The target is a MarR family transcriptional regulator from Erythrobacteraceae, or possibly one domain of it. The site is mostly helical, a surface where alanines and larger hydrophobic side chains lie among acidic ones. Our binder is a nanobody. Every structure and binding outcome here comes from prediction, and none from measurement.

Target sequence: MSEPFGLPTGSLTVMALVEANPGSSQAALATQAGITGPSLVGILDELEKRGLVRRERSPTDRRRNMLVLTDEGKAMSERLFTAVDAIETPIREALGKEDYAQLIAALERAIAACVEGEDGR

Starting nanobody: QVQLQESGGGLVQAGGSLRLSCAASRSDSYIAIMNWYRQPPGMQRELVATIFIDGRAVYADSVKGRFTISRDRARNTVYLQMNSLKPEDTGVYYCNAIAWSRGEGRFKPYWGQGTQVTVSS

This is the structural model for those sequences.
């Protein structure tokens, strides 16, 4: 589900940050996304090429560009996270809050055990 | 709608340690990113540490090697372990989340109220 559009790694995080913090600079966004400036430029170029993000000149500081999601970018985000909810909701409802939390904790322990077992044979 | 509650702040001598906690109450929201920010006296709020949904962590240069961010997904809580504290680490520490708002159909930032950390020399 998270890769149905062939987007670069980190694209969903970048879109979430842009949507939540409109007007962020590219430098601030790179820091928040935990990637290099060049990597962010590559992601933004691809997102812009696909019509999901655009750059606008700041109305309060004409030397700054604002990053915003396009209408298409917002629609894609909504479709994706609505789909994520549709998958998780039946599981959570069937188990209830406490049992769901215990399931997640148990899975995290199991995954850790599997990863550690690959190291030292 | 996500509600964030910080705890664990206080007064500590230089070289000491503190552990901050941030509990997120609305577990049915997709949280893409959890951050710790701080605001030193008389200065702007600055990013300290970030933890992503996949568990990757990123730190400001000024705290790298001394602070550790971690997440307990079962309890929907993020921690900031702060070691080797310095007077310059003094400030109000804020928990921040970038999360999906189902009602608004978009990612939004959510902020806690802040917890004071004071490091005496």
């Amino acid at each position: 589900m998270s890769e149905p559009f062939g987007l670069p790694t980190g694209s969903l995080t970048v879109m979430a940050l842009v949507e939540a913090n409109p007007g962020s600079s590219q430098a601030a966004l790179a820091t928040q996304a935990g990637i290099t400036g060049p990597s962010l430029v590559g992601i933004l170029d691809e997102l812009e090429k696909r019509g999901l993000v655009r750059r606008e000149r700041s109305p309060t500081d004409r030397r700054r560009n604002m990053l915003v999601l396009t209408d298409e970018g917002k629609a894609m985000s909504e479709r994706l996270f609505t789909a994520v909810d549709a998958i998780e909701t039946p599981i959570r409802e069937a188990l209830g809050k406490e049992d769901y939390a215990q399931l997640i904790a148990a899975l995290e322990r199991a995954i850790a055990a599997c990863v550690e077992g690959e190291d030292g044979r | 709608q996500v509600q964030l509650q910080e705890s664990g702040g206080g007064l500590v001598q230089a070289g000491g340690s503190l552990r901050l906690s941030c509990a997120a109450s609305r577990s049915d929201s997709y949280i893409a990113i959890m951050n710790w920010y701080r605001q030193p006296p008389g200065m702007q709020r600055e990013l300290v540490a970030t933890i992503f949904i996949d568990g990757r962590a990123v730190y400001a240069d000024s705290v790298k090697g001394r602070f550790t961010i971690s997440r307990d997904r079962a309890r929907n809580t993020v921690y900031l372990q702060m070691n080797s504290l310095k007077p310059e680490d003094t400030g109000v520490y804020y928990c921040n989340a970038i999360a999906w708002s189902r009602g608004e159909g978009r990612f939004k930032p959510y902020w806690g109220q802040g917890t004071q950390v004071t490091v005496s020399s």

Numbering runs sequentially along each chain and follows no antibody scheme. At the start, the binder's CDR1 loop rests on target Leu17 and Phe81, and CDR2 on Thr13, Ala33 and Gly34. CDR3 spans the target from Ala16, Glu19 and Ala20 to the stretch between Ser77 and Asp85.

The first mutant, tyrosine 30 to tryptophan with phenylalanine 52 to tyrosine, is expected to leave affinity about the same. Binder Trp30 lies against target Phe81, as the tyrosine does. Binder Tyr52 keeps target Ala33 but trades Thr13 for hydrogen bonds to the backbone of Gln32, Ala33 and Gly34. Such bonds may only repay the cost of displacing water. The starting sequence remains our working design.

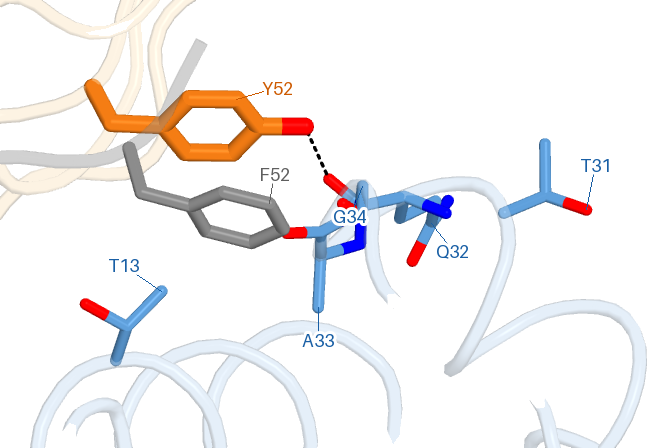
Phenylalanine 52 to tyrosine near target Thr13 and Ala33, with the old side chain gray, the new one orange and target residues blue. Dashes in these pictures mark polar contacts in a single prediction; only those that persist from model to model count as bonds in the text.

The predicted effect of phenylalanine 107 to arginine is much weaker binding. Binder Phe107, in CDR3, sits against target Ala16, Glu19 and Phe81 and makes a backbone hydrogen bond to Glu19. The mutant cannot be placed reliably on the target. A flexible, charged chain is presumably a poor substitute for a ring here.

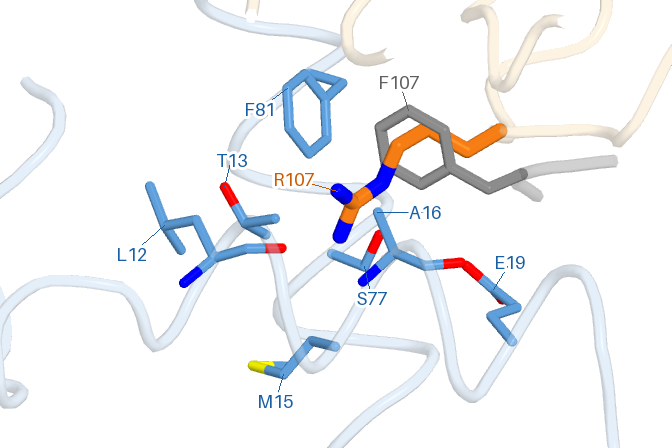
Phenylalanine 107 to arginine, laid onto the earlier pose, with target Ala16, Glu19 and Phe81.

For isoleucine 98 to arginine with glycine 105 to isoleucine, the computed verdict is a large loss. In CDR3, Ile98 covers target Ala16 and Ala20, while Gly105 has no lasting contact. No dependable pose emerges. Arginine may crowd the alanines, or losing glycine may strain the loop, and we cannot tell which.

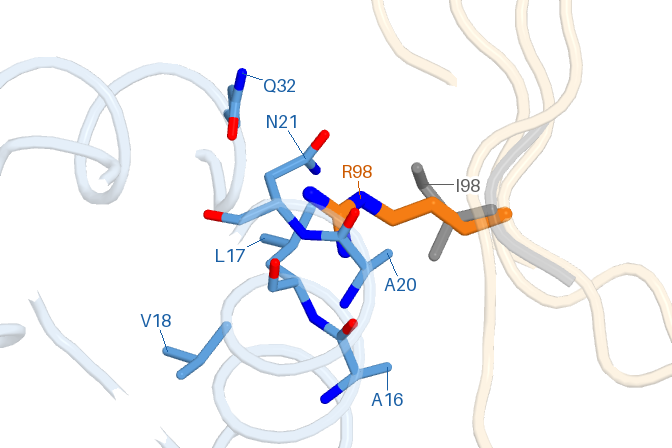
Isoleucine 98 to arginine, overlaid on the earlier pose, with target Ala16 and Ala20.

Under phenylalanine 107 to glutamine, predicted binding is far worse. The ring that meets target Ala16 and Phe81 is gone, and the complex becomes uncertain. Glutamine is neutral, so charge alone probably does not explain the earlier result with arginine at this position.

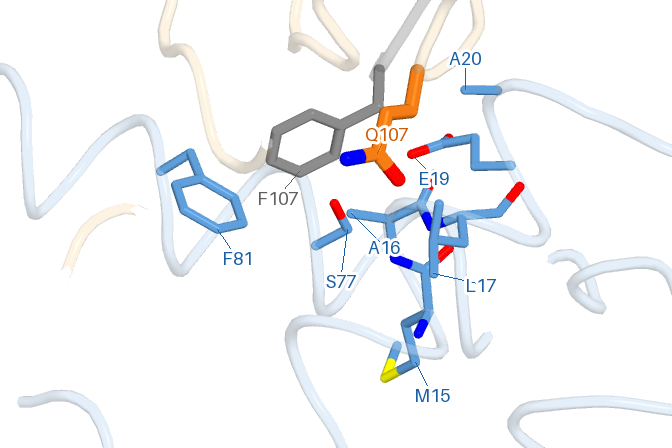
Phenylalanine 107 to glutamine, set on the earlier pose, with target Ala16, Glu19 and Phe81.

Checked in silico, alanine 32 to leucine looks like an upgrade. Binder Ala32, in CDR1, just grazes target Ala16, while leucine also brushes Leu12 and Thr13. It may fill spare room, though such light contacts explain little. Meanwhile binder Ala74 leaves target Ala101, binder Ile98 leaves target Ala16, and binder Arg102 nears the like charge of target Arg92. Leu32 joins the working design.

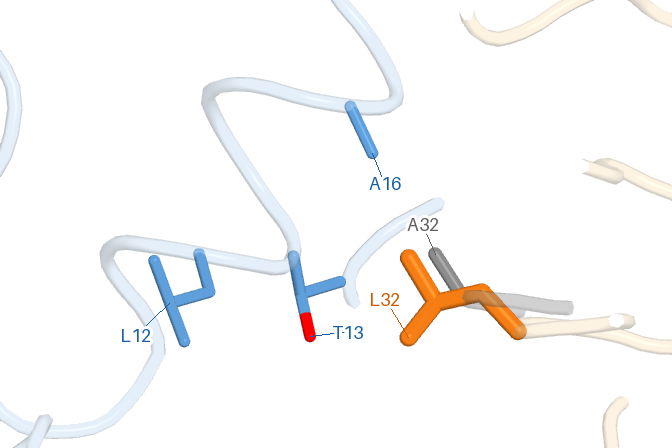
Alanine 32 to leucine beside target Leu12, Thr13 and Ala16.

Changing arginine 106 to phenylalanine and phenylalanine 107 to leucine is expected to lower affinity sharply. Beforehand, binder Arg106 leans on target Glu19, and binder Phe107 on target Ala16 and Phe81. Afterward there is no trustworthy pose. Losing the ring at 107 is a plausible cause, but either change could contribute.

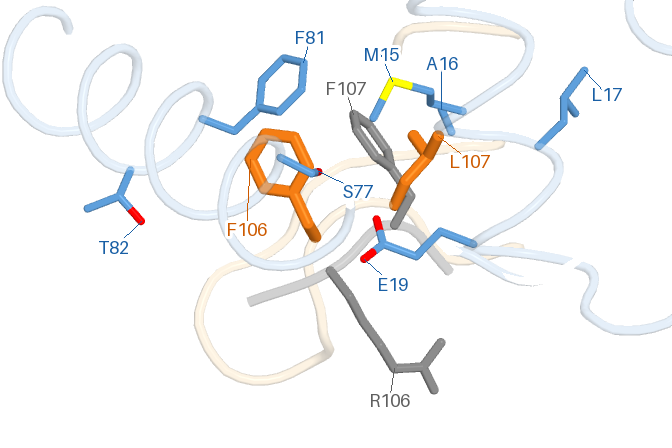
Arginine 106 to phenylalanine and phenylalanine 107 to leucine, laid onto the earlier pose, with target Glu19 and Phe81.

The expected effect of tyrosine 30 to arginine with phenylalanine 107 to tyrosine is stronger binding. Binder Arg30 keeps target Phe81, adds Val84 and forms a salt bridge with Glu88. Arginine suits such a border because its stem can pack while its tip pairs with an acid. Binder Tyr107 keeps target Ala16 and the backbone bond to Glu19 but loses Phe81, which binder Arg102 now touches. Neither change can take sole credit, and both are carried forward.

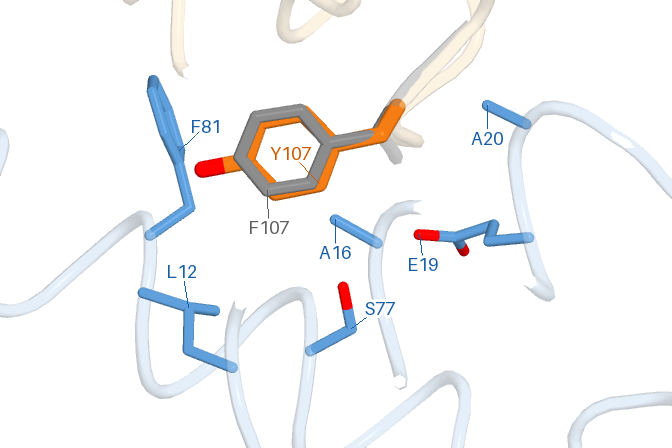
Phenylalanine 107 to tyrosine among target Ala16, Glu19, Ser77 and Phe81.

For threonine 50 to serine, the predicted verdict is a loss. Binder Thr50, in CDR2, skims target Gln32, and serine makes no lasting contact. So faint a touch hardly explains the result, though the missing methyl group might help support the loop.

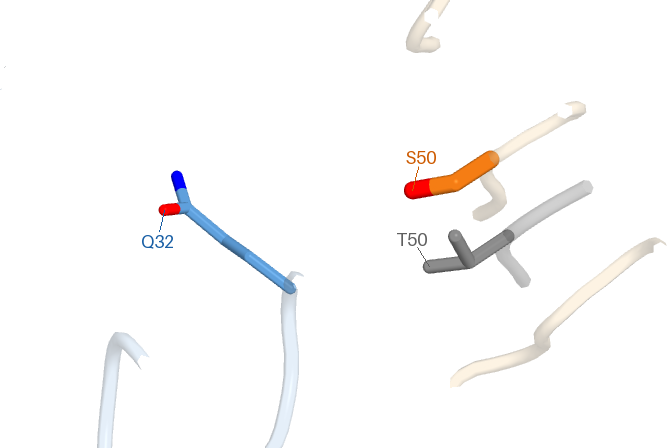
Threonine 50 to serine near target Gln32.

Under lysine 108 to glutamine, modelled binding is essentially unaffected. Either side chain only brushes target Ala20, which suggests that this CDR3 position has little need of its positive charge. The working design keeps lysine.

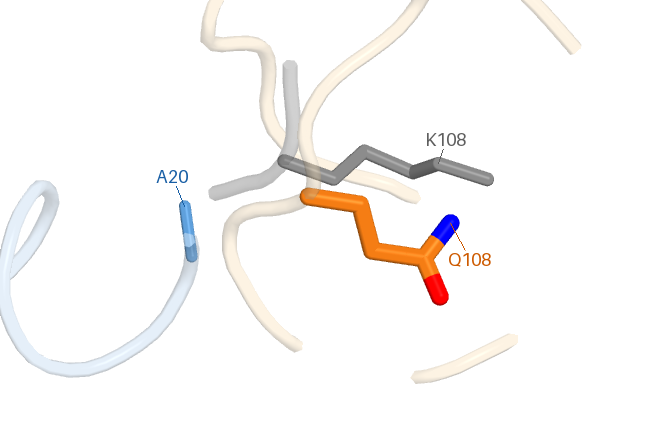
Lysine 108 to glutamine near target Ala20.

In silico, tryptophan 100 to leucine looks like a severe downgrade. Binder Trp100, in CDR3, spreads across target Ser77, Glu78 and Phe81, whereas the mutant finds no convincing placement. Leucine is probably too small to cover the same stretch of helix.

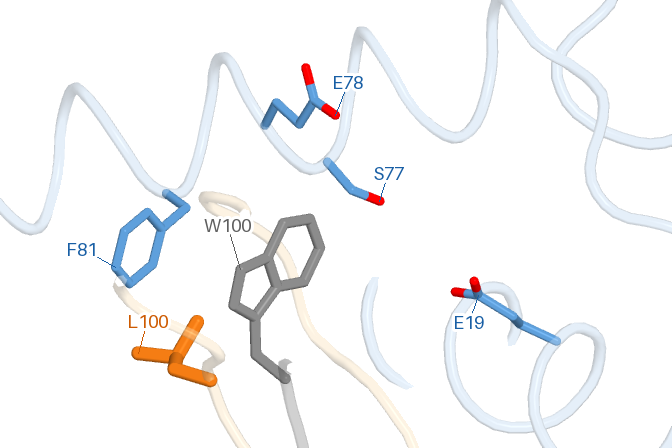
Tryptophan 100 to leucine with target Ser77, Glu78 and Phe81.

Changing proline 109 to serine is expected to raise affinity. Both residues sit against target Ala20, so the differences lie elsewhere. Binder Arg30 gains a salt bridge to target Asp85, and binder Leu32 settles onto target Leu12 and Phe81. Binder Arg102 and Arg106 let go of target Phe81 and Glu19, respectively. Perhaps freeing the CDR3 backbone from proline lets the loops seat better. Ser109 enters the working design.

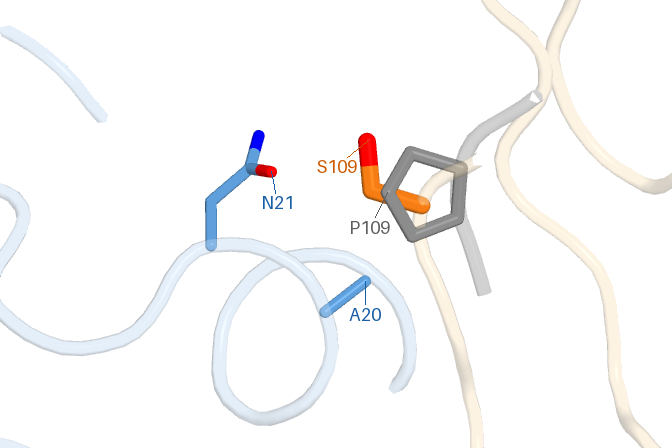
Proline 109 to serine beside target Ala20 and Asn21.

The predicted effect of isoleucine 53 to threonine is weaker binding. Binder Ile53, in CDR2, has no steady partner on the target, and threonine only just reaches Glu108. Elsewhere, binder Trp100 loses a hydrogen bond to target Glu78, and binder Arg102 loses polar links to target Glu78 and Thr82. The isoleucine may therefore act indirectly, by positioning the loops.

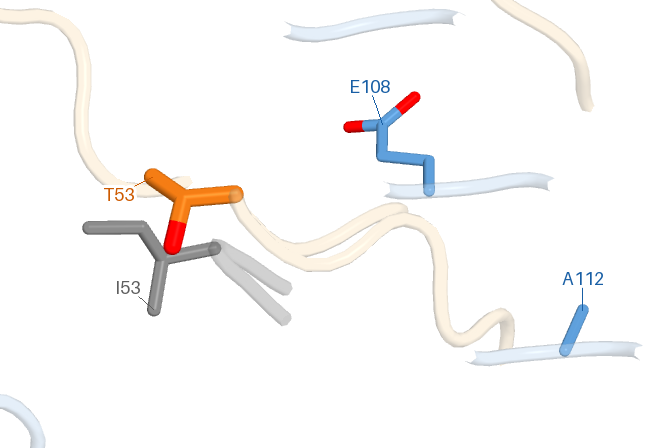
Isoleucine 53 to threonine near target Glu108 and Ala112.

For phenylalanine 52 to aspartate, the computed verdict is a heavy loss. The ring rests on target Thr13 and Ala33, while aspartate holds neither. The binder appears to shift, gaining contacts at target Thr31 and Gln32 as its own Leu32, Val58 and Ile98 lose packing. Since tyrosine is tolerated in the first mutant, position 52 seems to favor a ring over a short, charged group.

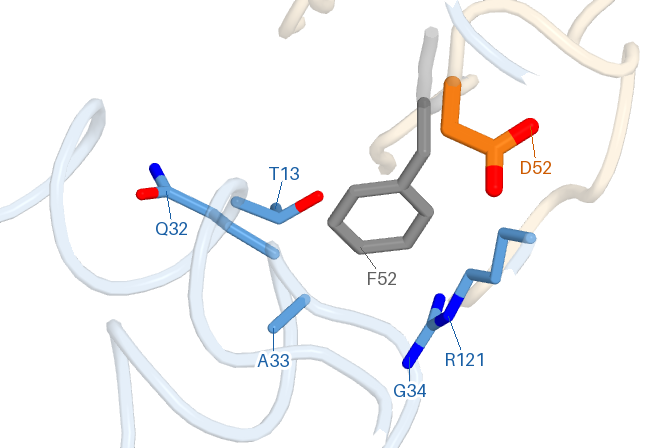
Phenylalanine 52 to aspartate with target Thr13, Gln32 and Ala33.

Under arginine 30 to phenylalanine, predicted binding is worse. The ring still covers target Phe81 and Val84 but cannot form the salt bridges to Asp85 and Glu88. Packing also shifts elsewhere, yet this single change suggests that the charge of binder Arg30 adds something that packing alone does not.

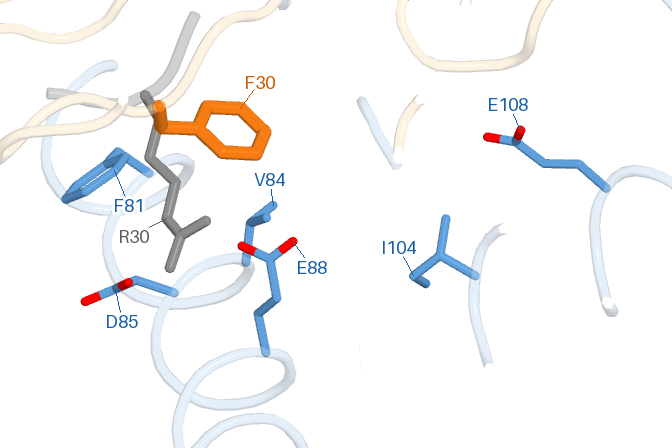
Arginine 30 to phenylalanine with target Phe81, Val84, Asp85 and Glu88.

Checked computationally, tyrosine 107 to valine looks like a major downgrade. In the current working design, binder Tyr107 nestles among target Met15, Ala16, Glu19, Leu69, Ser77 and Phe81, with a hydrogen bond to Ser77. Valine keeps the backbone bond to target Glu19 but loses Met15, Leu69 and Ser77, probably for lack of reach. Binder Arg30, Leu32 and Arg56 lose contacts too.

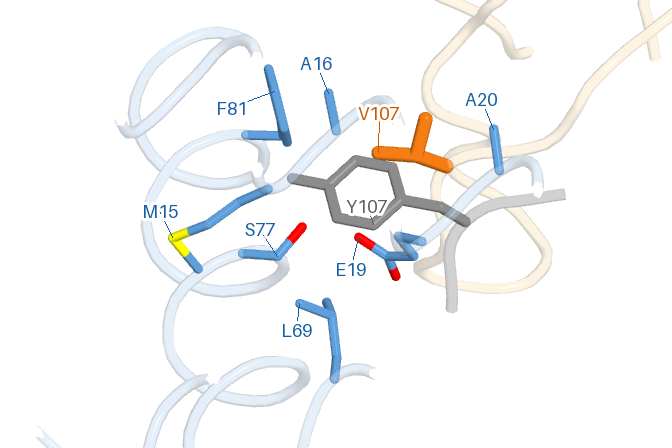
Tyrosine 107 to valine among target Met15, Leu69, Ser77 and Phe81.

Changing valine 58 to proline and tyrosine 107 to glutamine is expected to lower affinity greatly. Binder Val58, in CDR2, normally lies against target Gly34, but the mutant's pose is too uncertain to read. Removing the ring at 107 could be enough to explain this, so we cannot judge the proline separately.

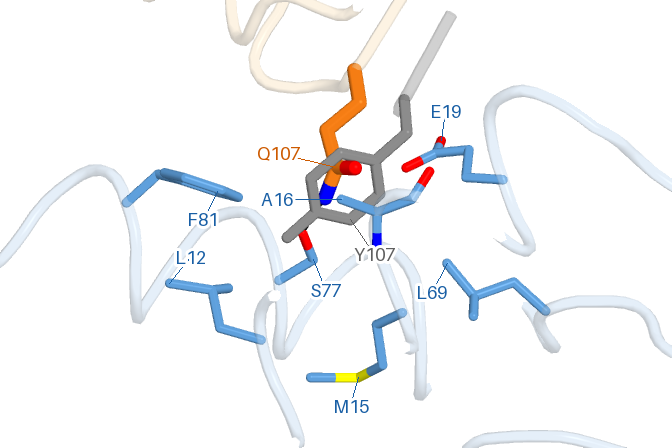
Tyrosine 107 to glutamine with target Met15, Leu69 and Ser77.

For tyrosine 107 to glutamine with lysine 108 to glutamate, the predicted verdict is a large loss. Like valine, binder Gln107 retains target Ala16, Glu19 and Phe81 but misses Met15, Leu69 and Ser77. Binder Arg30 and Leu32 also lose contacts. Binder Glu108 grazes target Ala20 just as lysine does, so the missing ring is the likelier cause, although the charge reversal may contribute.

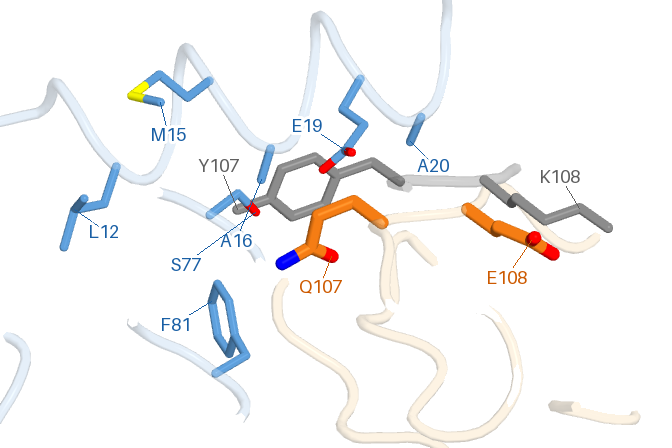
Tyrosine 107 to glutamine and lysine 108 to glutamate near target Ala16, Glu19 and Ala20.

Under arginine 102 to lysine, computed binding is about the same. Binder Arg102 forms salt bridges with target Glu78 and Asp85 and a hydrogen bond with Thr82, whereas lysine scarcely reaches Asp85. The contacts would suggest a loss, so these polar links may be worth little in competition with water. Arginine stays.

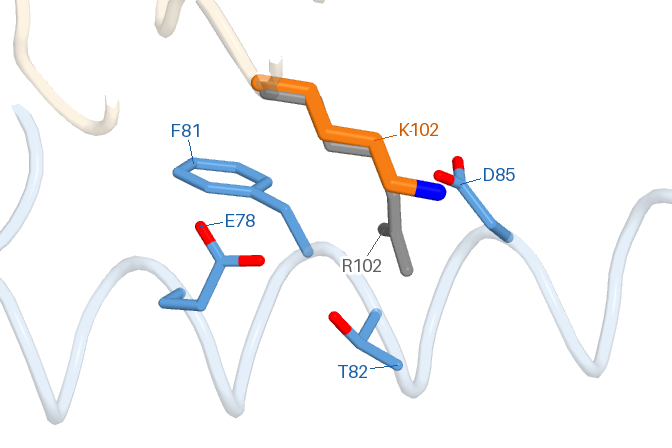
Arginine 102 to lysine with target Glu78, Thr82 and Asp85.

The best design overall therefore carries tyrosine 30 to arginine, alanine 32 to leucine, phenylalanine 107 to tyrosine and proline 109 to serine. It is predicted to bind far better than the start, and its interface is modelled with confidence.

Final nanobody: QVQLQESGGGLVQAGGSLRLSCAASRSDSRILIMNWYRQPPGMQRELVATIFIDGRAVYADSVKGRFTISRDRARNTVYLQMNSLKPEDTGVYYCNAIAWSRGEGRYKSYWGQGTQVTVSS

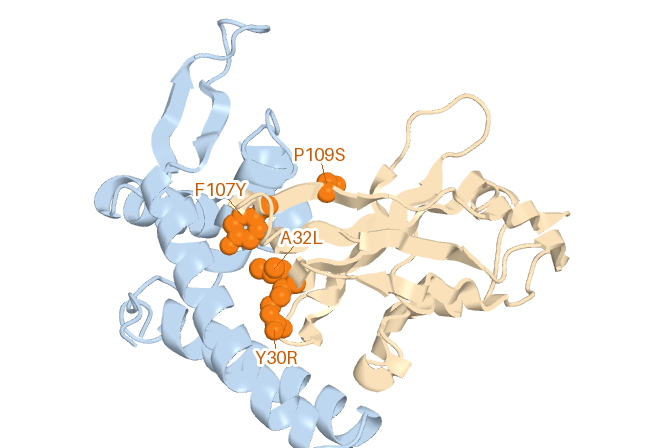
The whole final complex, with the target pale blue, the binder pale orange and side chains that differ from the start as orange spheres.

What does this target want from a binder? Above all, the predictions favor aromatic side chains at binder positions 52, 100 and 107. Phe52 covers target Thr13 and Ala33, Trp100 lies along the target helix bearing Phe81, and Tyr107 reaches toward target Met15, Leu69 and Ser77. Around these, they favor arginine at binder position 30 to meet target Asp85 and Glu88, leucine at 32 for hydrophobic packing, and serine over proline at 109.

Binder positions 102 and 108 appear more forgiving, accepting lysine and glutamine respectively. The predictions argue against replacing the key rings with smaller or charged side chains, and against trimming binder Thr50 or Ile53, however little they touch the target. They also favor keeping binder Ile98 hydrophobic over target Ala16 and Ala20, although that evidence comes only from a paired change.